A nanobody against a bacterial DinB-like domain

The target, a DinB-like domain-containing protein from bacteria: MTITLKDILKDHVRTMHGIIRKVIDDITEEESMRTIGSSPNHIKWQTGHLVFAAMLAGGALGAEMHPPEGWDKLFGRGAEPPDKQKHFPPMAQLRAQLYDFQAQIVSQIESVAEDRLTTRRQISGTWEDTPLNAVLFLCGHDFYHCGQIAMIRHDLGRERSFG

The starting binder, a 123-residue nanobody (VHH): QVQLQESGGGLVQAGDSLRLSCAASGRGFSTYAVGWFRQAPGKEREFVAASGGGTLYADSVKGRFTISRNNAKNTVYLQMNSLKPEDTAVYYCVASRDDPRFLARLGEDLGYWGQGTQVTVSS

The two are predicted to dock like this:
């Protein structure tokens, strides 16, 4: 069997979704507000930030995804720094939204026309790219944030999430 | 909180230099990637340069613009040399908790923006 571009993309995306789940699924509400060093980027903020990154990935693939009303002020364009905000959604709600968007991304990869996947288009602002390359780039962004979350988990005394 | 204030814009002649400053206030400045976007009249905003764990420049400004950072003063600078009329724009300071490479592509949707400072380059 010849492996398709969709097969490769889906495998990378599912791998990143699995890694994200490993680092956030068991985080308690109290732990979700923990930071490391001078960074204000607690796990709750990082999870909400990833919801908006997932929205961009979905949009590149042709799936319009809409985070809950008001979340843009917490995690999106013009959001205030997380150390000023005191009214974040529960961690369980953030995880549920992220996992829902992740499922939609996988579904959209399965249905998107190959032509769309490989044709350059506007992704965000002036970023022009193929949806294929854009989604792969956003997988790297996911991994970057998983690393930051893993460091917070280590500071909490949790076992390593990866080898 | 990070609040950003740009300064140093103005009217100059082609070939001149300007230095823009972005003063940041708030906790954790050193953990942010900070950079510049610009928007020419009637055009989309575009990435110019970013500083964080490293530096990144748009192709259109490489060799002419230099970004630098003074963490002690919570300030990022954009030194703009050999200015061209095409550089005329409002220049925005943008901060992000992401690496500079993510700021370049994601900063418009996921970054914190200053008010902007006008740079006008006449022929």
């Amino acid at each position: 069997m010849t492996i398709t571009l969709k097969d490769i993309l889906k495998d990378h995306v599912r791998t990143m979704h699995g890694i994200i789940r490993k680092v956030i699924d068991d985080i308690t509400e109290e732990e979700s507000m923990r930071t490391i060093g001078s960074s204000p980027n607690h796990i709750k903020w990082q999870t909400g930030h990833l919801v908006f990154a997932a929205m961009l990935a979905g949009g590149a693939l042709g799936a319009e995804m809409h985070p809950p009303e008001g979340w843009d002020k917490l995690f999106g364009r013009g959001a205030e720094p997380p150390d000023k905000q005191k009214h974040f959604p529960p961690m369980a709600q953030l995880r549920a939204q992220l996992y829902d968007f992740q499922a939609q991304i996988v579904s959209q990869i399965e249905s998107v026309a190959e032509d769309r996947l490989t044709t350059r288009r506007q992704i965000s602002g002036t970023w022009e790219d193929t949806p294929l390359n854009a989604v792969l780039f956003l997988c790297g962004h996911d991994f970057y944030h998983c690393g930051q979350i893993a460091m917070i988990r280590h500071d909490l005394g949790r076992e390593r999430s990866f080898g | 909180q990070v609040q950003l204030q740009e300064s140093g814009g103005g009217l100059v002649q082609a070939g001149d230099s300007l230095r823009l400053s972005c003063a940041a206030s708030g906790r954790g400045f050193s953990t942010y990637a900070v950079g510049w976007f610009r928007q020419a009249p009637g055009k989309e905003r575009e990435f110019v340069a970013a500083s964080g764990g490293g530096t990144l420049y748009a192709d259109s400004v490489k060799g002419r613009f230099t970004i630098s950072r003074n963490n002690a003063k919570n300030t990022v600078y954009l030194q703009m040399n050999s200015l061209k009329p095409e550089d005329t724009a409002v220049y925005y300071c943008v901060a992000s908790r992401d690496d500079p490479r993510f700021l370049a592509r994601l900063g418009e949707d996921l970054g914190y923006w200053g008010q902007g400072t006008q740079v006008t380059v006449s022929s």

The site spans helices, strands and loops of the target. The helices present aromatic and aliphatic side chains, including Trp45, Phe52, Leu56, Phe137 and Tyr144, along with His49, His141 and His145. The strands carry Ser124, Trp127 and Asp129, and the loops include the stretches from Gly37 to Asn41 and from Gly76 to Pro81.

All structures and outcomes here are computed, not measured, and each design is judged at its predicted interface. Residues are numbered sequentially along each chain, without an antibody numbering scheme. Each round makes substitutions in the best design so far, beginning with the starting nanobody, which has no reliably modelled position on the target.

Round 1. D98W replaces a small acidic side chain in the binder's CDR3 with a large aromatic one. Asp98 has no dependable contacts to compare against. Predicted binding drops, and the substitution is discarded. The variant also lacks a reliable pose, so no contact explains the result.

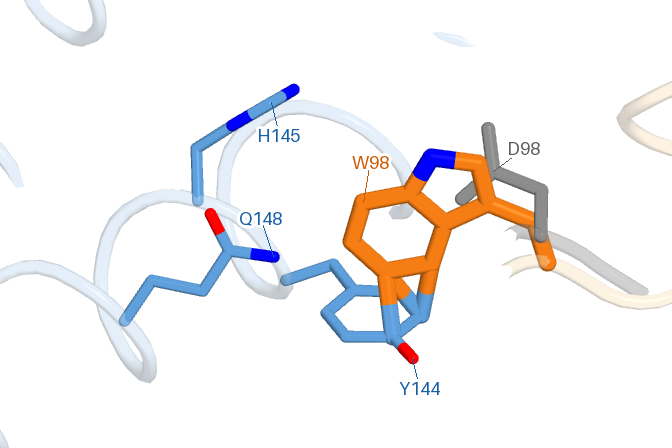
D98W near target Tyr144, His145 and Gln148, with the old binder laid onto the new pose; the old side chain is gray, the new one orange and the target's residues blue. Here and below, any dashes link polar atoms that lie close in one sampled model; the discussion ignores those that don't recur across predictions.

Round 2. S30F adds an aromatic ring to CDR1, while F102V removes one from CDR3. Neither original residue has a known partner. The pair hurts predicted binding and is dropped. The placement of the binder stays uncertain, and the effects of the two substitutions cannot be separated.

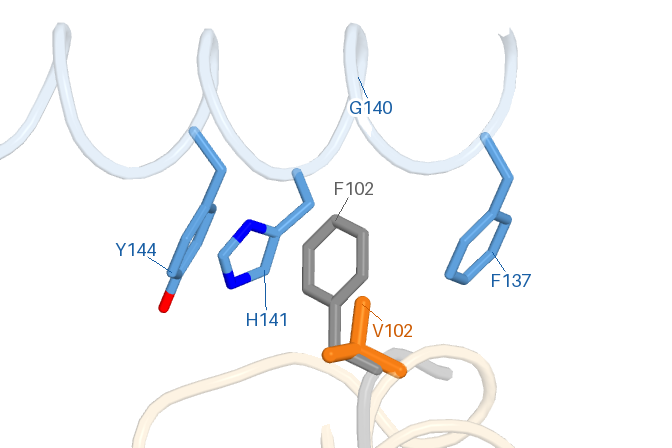
F102V beside target Phe137, Gly140, His141 and Tyr144.

Round 3. R105L exchanges a long, positively charged CDR3 side chain, its contacts as yet undefined, for a shorter hydrophobic one. Bearing this substitution, the binder is expected to bind less strongly, so Arg105 stays. The model again offers no trustworthy interface from which to read a cause.

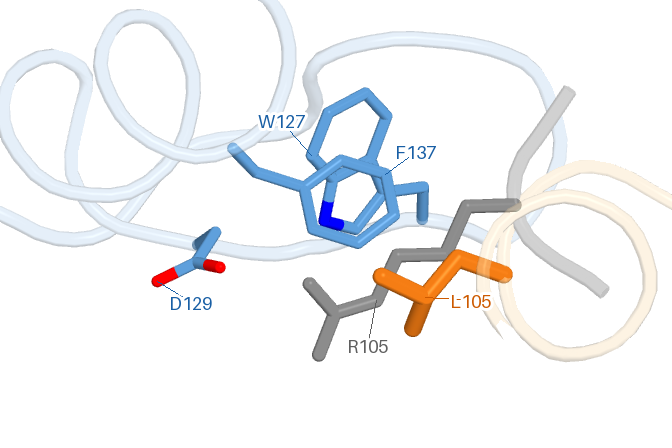
R105L beside target Trp127, Asp129 and Phe137.

Round 4. T31P in CDR1 joins D99N and R105P in CDR3, introducing two backbone-restricting prolines and removing two charges. None of the old residues has established contacts. Against the best design so far, the variant is predicted to bind worse and is set aside. With no settled pose, the loss cannot be traced to any one substitution.

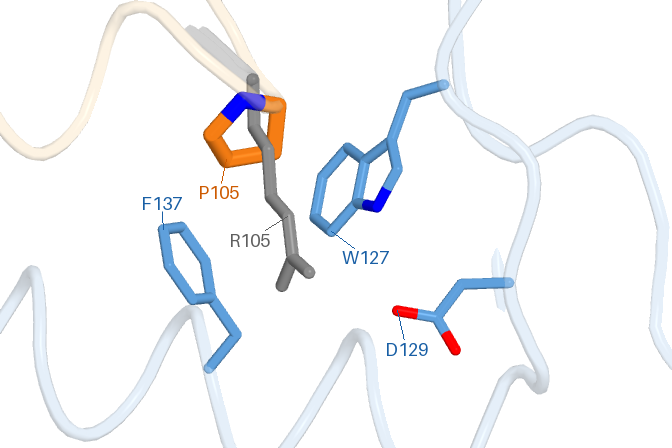
R105P with target Trp127, Asp129 and Phe137.

Round 5. R27K keeps a positive charge in CDR1, while R105G removes a side chain from CDR3 and E108Q neutralizes another. These positions likewise have no assigned partners. Introducing the three decreases computed affinity, and the starting design stands. The pose remains unresolved, leaving the cause open.

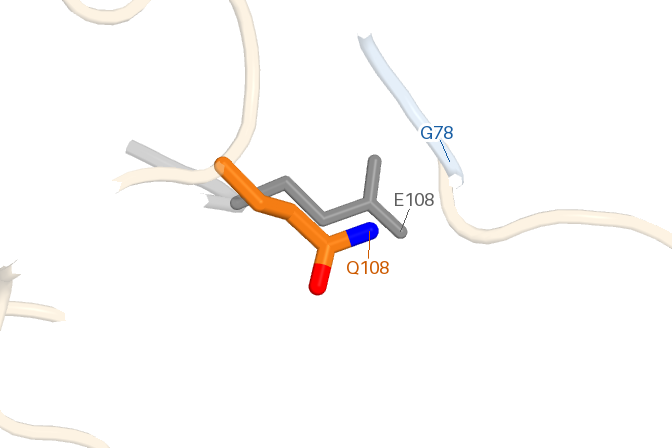
E108Q near target Gly78, with the old binder laid onto the new pose.

Round 6. D109A trims a CDR3 aspartate, which has no defined contacts, to a methyl group. The prediction is a better binder, and it becomes the best design so far. A credible pose now appears, in which Ala109 rests against target Leu56 and forms a backbone-to-backbone hydrogen bond with target Arg77. A small nonpolar group may help this version of the loop settle beside the leucine, although the lack of an earlier pose makes that reading tentative.

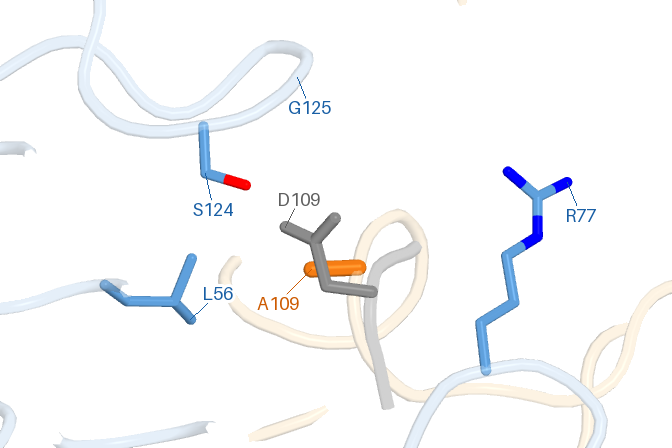
D109A among target Leu56, Arg77, Ser124 and Gly125.

Round 7. R105G, now on its own, removes the arginine side chain that lies against target Trp127 and Phe137. Modelled binding drops sharply, and Arg105 is retained. The variant no longer has a reliable pose. Arginine offers a long hydrocarbon stem and a flat end group, both suited to aromatic faces. Glycine probably forfeits that packing and loosens the loop as well.

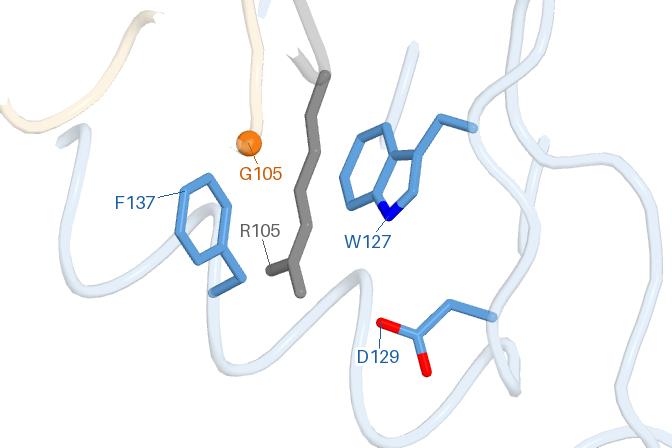
R105G next to target Trp127, Asp129 and Phe137.

Round 8. G111E adds an acidic side chain at a CDR3 position that only grazes target Arg77 and Gly78. The change hurts predicted binding and is not kept. The binder adopts a different pose, with Glu111 hydrogen bonding to target Ser39 and leaning on Pro40. The original arrangement may depend on the small size or backbone freedom of glycine, and the new contacts evidently do not make up for leaving it.

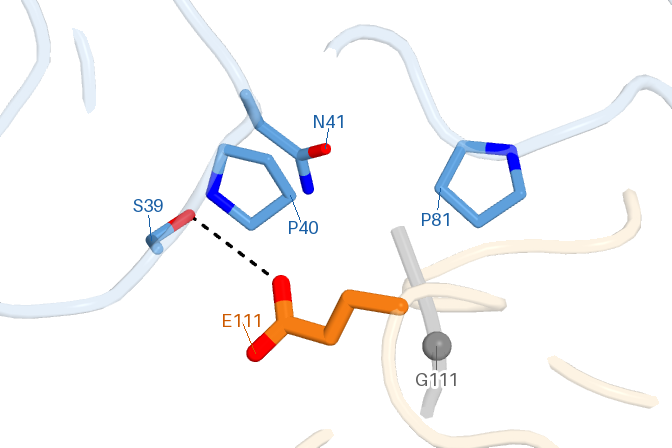
G111E near target Ser39, Pro40, Asn41 and Pro81, with the old binder laid onto the new pose.

Round 9. L110Q puts a polar amide in place of the CDR3 leucine that sits against target His49. With this substitution the binder is expected to bind less strongly, so Leu110 remains. The pose shifts here too, and Gln110 hydrogen bonds to target Asn41. Nonpolar packing against the histidine ring seems to be worth more than a polar contact made elsewhere.

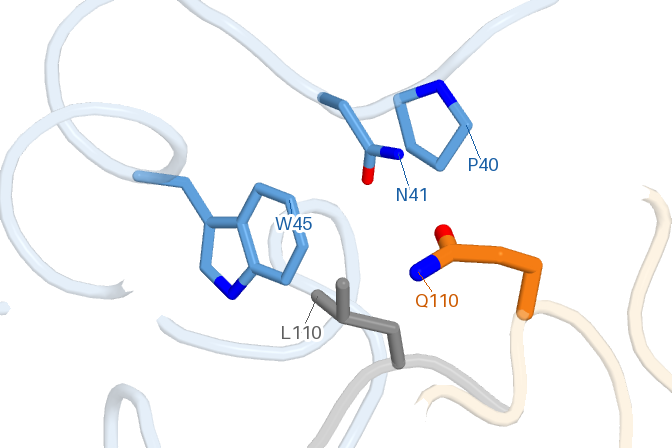
L110Q near target Pro40, Asn41 and Trp45, with the old binder laid onto the new pose.

Round 10. G111N places a shorter, uncharged side chain at the glycine that brushes target Arg77 and Gly78. Compared with the best design so far, the variant is predicted to bind far worse and is discarded. No dependable pose survives. Since both glutamate and asparagine fare badly, negative charge alone is unlikely to be the problem, and a need for glycine's compactness or flexibility fits both results.

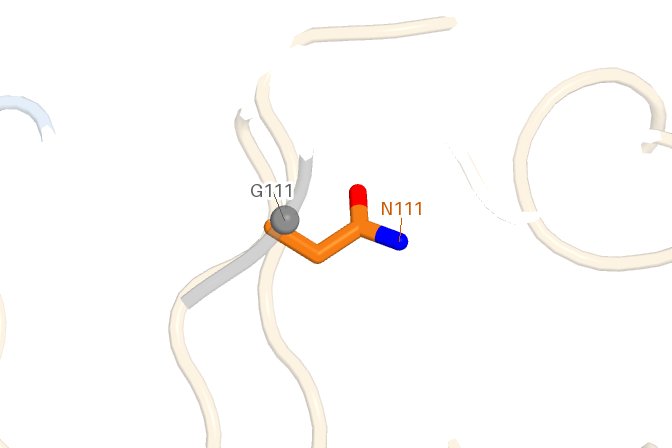
G111N, with the variant laid onto the earlier design's pose and no target residue close enough to be drawn.

Round 11. D99G removes the CDR3 aspartate side chain that lies against target Tyr144. Introducing it increases predicted affinity, and it is carried forward alongside D109A. Gly99 now hydrogen bonds to Tyr144 through its backbone. A carboxylate is a poor partner for an aromatic face, and removing it plausibly lets the main chain approach the tyrosine.

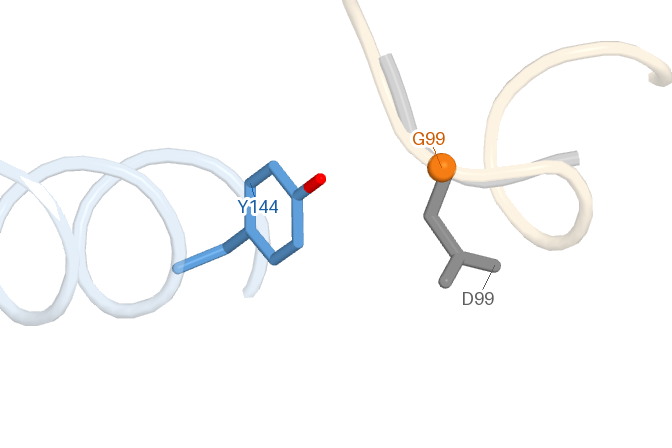
D99G beside target Tyr144.

Round 12. L106I and L110E alter two CDR3 leucines. Leu106 nestles among target Trp127, Phe137, Leu138 and His141, while Leu110 touches target His49. The prediction is a much worse binder, and both leucines stay. The model loses its confidence in the pose. A charge at position 110 would be expected to cost, given the glutamine result, and isoleucine's branching near the backbone may fit poorly at 106. Their shares of the loss are unknown.

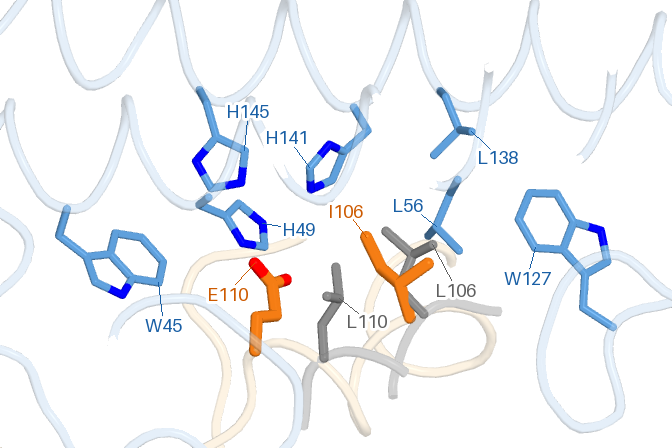
L110E and L106I among target Trp45, His49, Leu56, Trp127, Leu138, His141 and His145.

Round 13. R105I, A109D and L110F are made together in CDR3. At this stage Arg105 covers target Trp127 and Phe137 and forms a salt bridge with Asp129, while Ala109 touches target Leu56 and Leu110 touches target His49. Modelled binding rises, and all three are adopted. Ile105 keeps the aromatic packing without the salt bridge. Asp109 still meets Leu56 and adds a hydrogen bond to target Ser124. Phe110 reaches beyond His49 to target Phe52 and Leu56, while the binder's Asp98 stops packing against target His141. The broader hydrophobic contact of Phe110 is a plausible source of the gain, but no variant isolates it. The return of aspartate, removed with benefit in round 6, suggests that the value of position 109 depends on its neighbours.

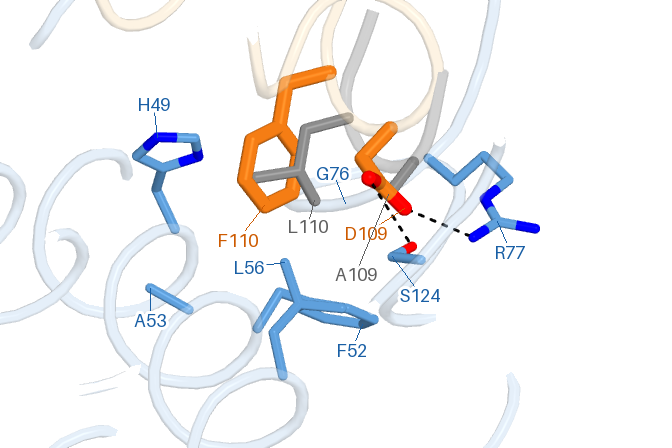
L110F and A109D among target His49, Phe52, Ala53, Leu56, Gly76, Arg77 and Ser124.

Round 14. D109L substitutes a hydrophobic side chain of similar size for the aspartate that contacts target Leu56 and hydrogen bonds to Ser124. The change hurts predicted binding, and Asp109 is kept. Leu109 still touches Leu56, but the Ser124 bond disappears and the binder's Phe110 loses its own contact with Leu56. A new hydrogen bond from binder Arg97 to the backbone of target Glu80 does not compensate. Leucine probably crowds its neighbour in a way that alanine's methyl group would not, while giving up aspartate's polar contact.

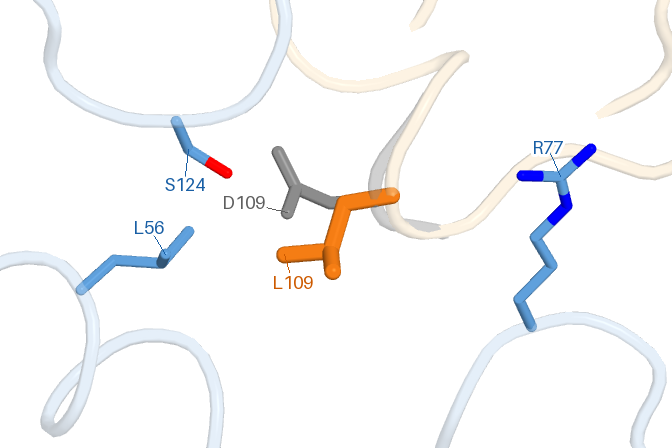
D109L beside target Leu56, Arg77 and Ser124.

Round 15. R101Y and Y112F change a CDR3 arginine that only skims target Phe137 and a CDR3 tyrosine that rests on target Ala79. Bearing both, the binder is expected to bind more strongly and becomes the best design so far. Tyr101 makes fuller contact with Phe137, and Phe112 lies against target Glu80. Ring-to-ring packing at position 101 is a reasonable explanation, though the two substitutions are not tested apart.

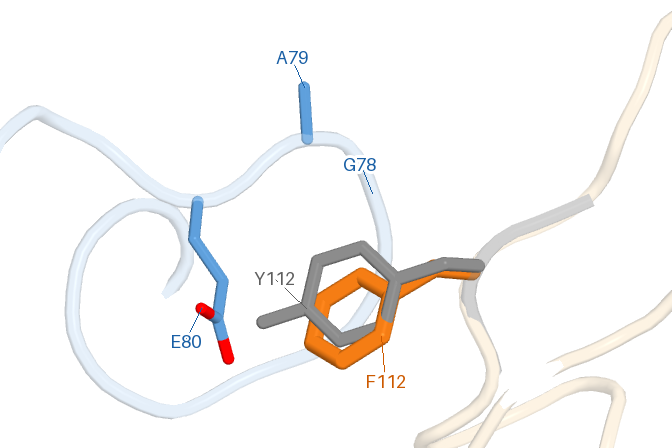
Y112F beside target Gly78, Ala79 and Glu80.

Round 16. R97S shortens a CDR3 side chain, while I105R and F112Y restore two starting residues. Arg97 hydrogen bonds to target Asn41 and presses against both it and Trp45. Ile105 covers target Trp127 and Phe137, and Phe112 touches target Glu80. Against the best design so far, the variant is predicted to bind better, and all three are kept. Ser97 preserves the Asn41 bond and the Trp45 contact with much less bulk. Arg105 regains the Asp129 salt bridge, and Tyr112 spans target Glu80 and Pro81. Farther away, binder Gln1 engages target Asp83 and Lys84, and binder Arg27 hydrogen bonds to target Thr35. Binder Glu108 loses its packing on target Gly125, and Asp109 loses its backbone bond to target Arg77. The gain may reflect both the salt bridge and a small reseating of the binder, and it belongs to the set as a whole.

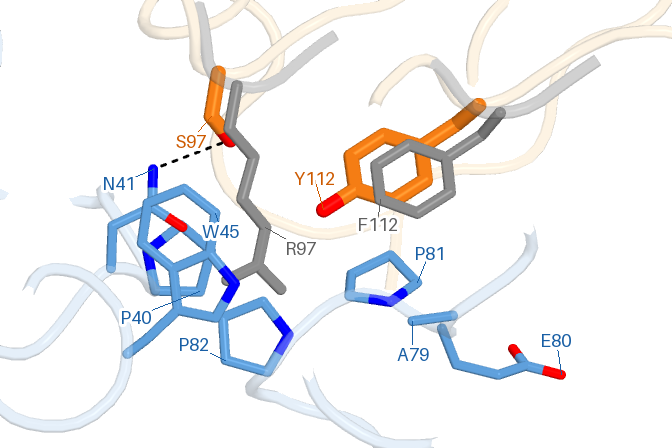
R97S and F112Y among target Pro40, Asn41, Trp45, Ala79, Glu80, Pro81 and Pro82.

Round 17. D98P, F102Y and D109L change three CDR3 residues. Asp98 hydrogen bonds to target His49, His141 and His145 and again packs against His141. Phe102 lies across target Phe137, Gly140, His141 and Tyr144. Asp109 touches target Leu56, hydrogen bonds to Ser124 and now forms a salt bridge with Arg77. Introducing the three greatly decreases computed affinity, and none is kept. The variant has no reliable pose. Proline cannot reproduce the bonds to the histidines, tyrosine adds a hydroxyl to a closely packed ring, and leucine at 109 has already proved unfavorable alone. Any of these may contribute.

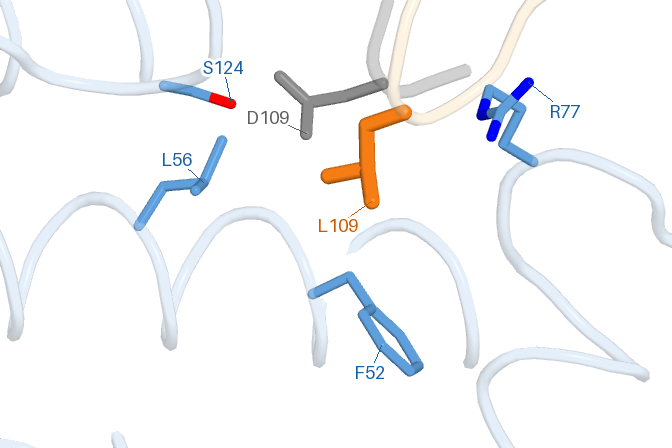
D109L with target Phe52, Leu56, Arg77 and Ser124.

The best design overall is the one from round 16: QVQLQESGGGLVQAGDSLRLSCAASGRGFSTYAVGWFRQAPGKEREFVAASGGGTLYADSVKGRFTISRNNAKNTVYLQMNSLKPEDTAVYYCVASSDGPYFLARLGEDFGYWGQGTQVTVSS

It differs from the start by R97S, D99G, R101Y and L110F, all in CDR3. Its interface is modelled with confidence, and its predicted binding is far better than that of the starting nanobody. The contacts first seen for Gly99 and Tyr101 are not evident in this final model, so their lasting roles are less certain.

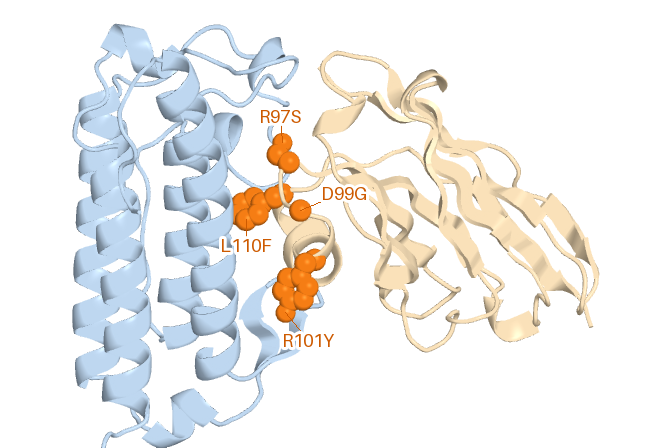
The whole final complex, with the target pale blue, the binder pale orange and the side chains that differ from the start as orange spheres.

For this target, the predictions favor a CDR3 that combines hydrophobic packing with well-placed charges. Binder Phe102 and Leu106 cover the surface around target Phe137 and His141, and Phe110 covers target His49, Phe52 and Leu56. Position 105 needs a side chain that can lie against target Trp127 and Phe137, with arginine also reaching Asp129. Aspartate suits position 98, facing the target's histidines. Once Phe110 is present, it also suits position 109, between target Arg77 and Ser124. Serine at 97, glycine at 99 and 111, and tyrosine at 101 and 112 complete the favored loop. Around it, binder Gln1, Arg27, Thr31, Glu44 and Glu108 make peripheral contacts, mostly with the target's loops.

The predictions argue against glycine at 105, leucine at 109, polar or acidic residues at 110, and replacement of Gly111. Substitutions at 98, 102 and 106 appear only in poorer designs, though mostly in combination with others. A new hydrogen bond is not in itself a sign of progress here, especially when it comes with a change of pose.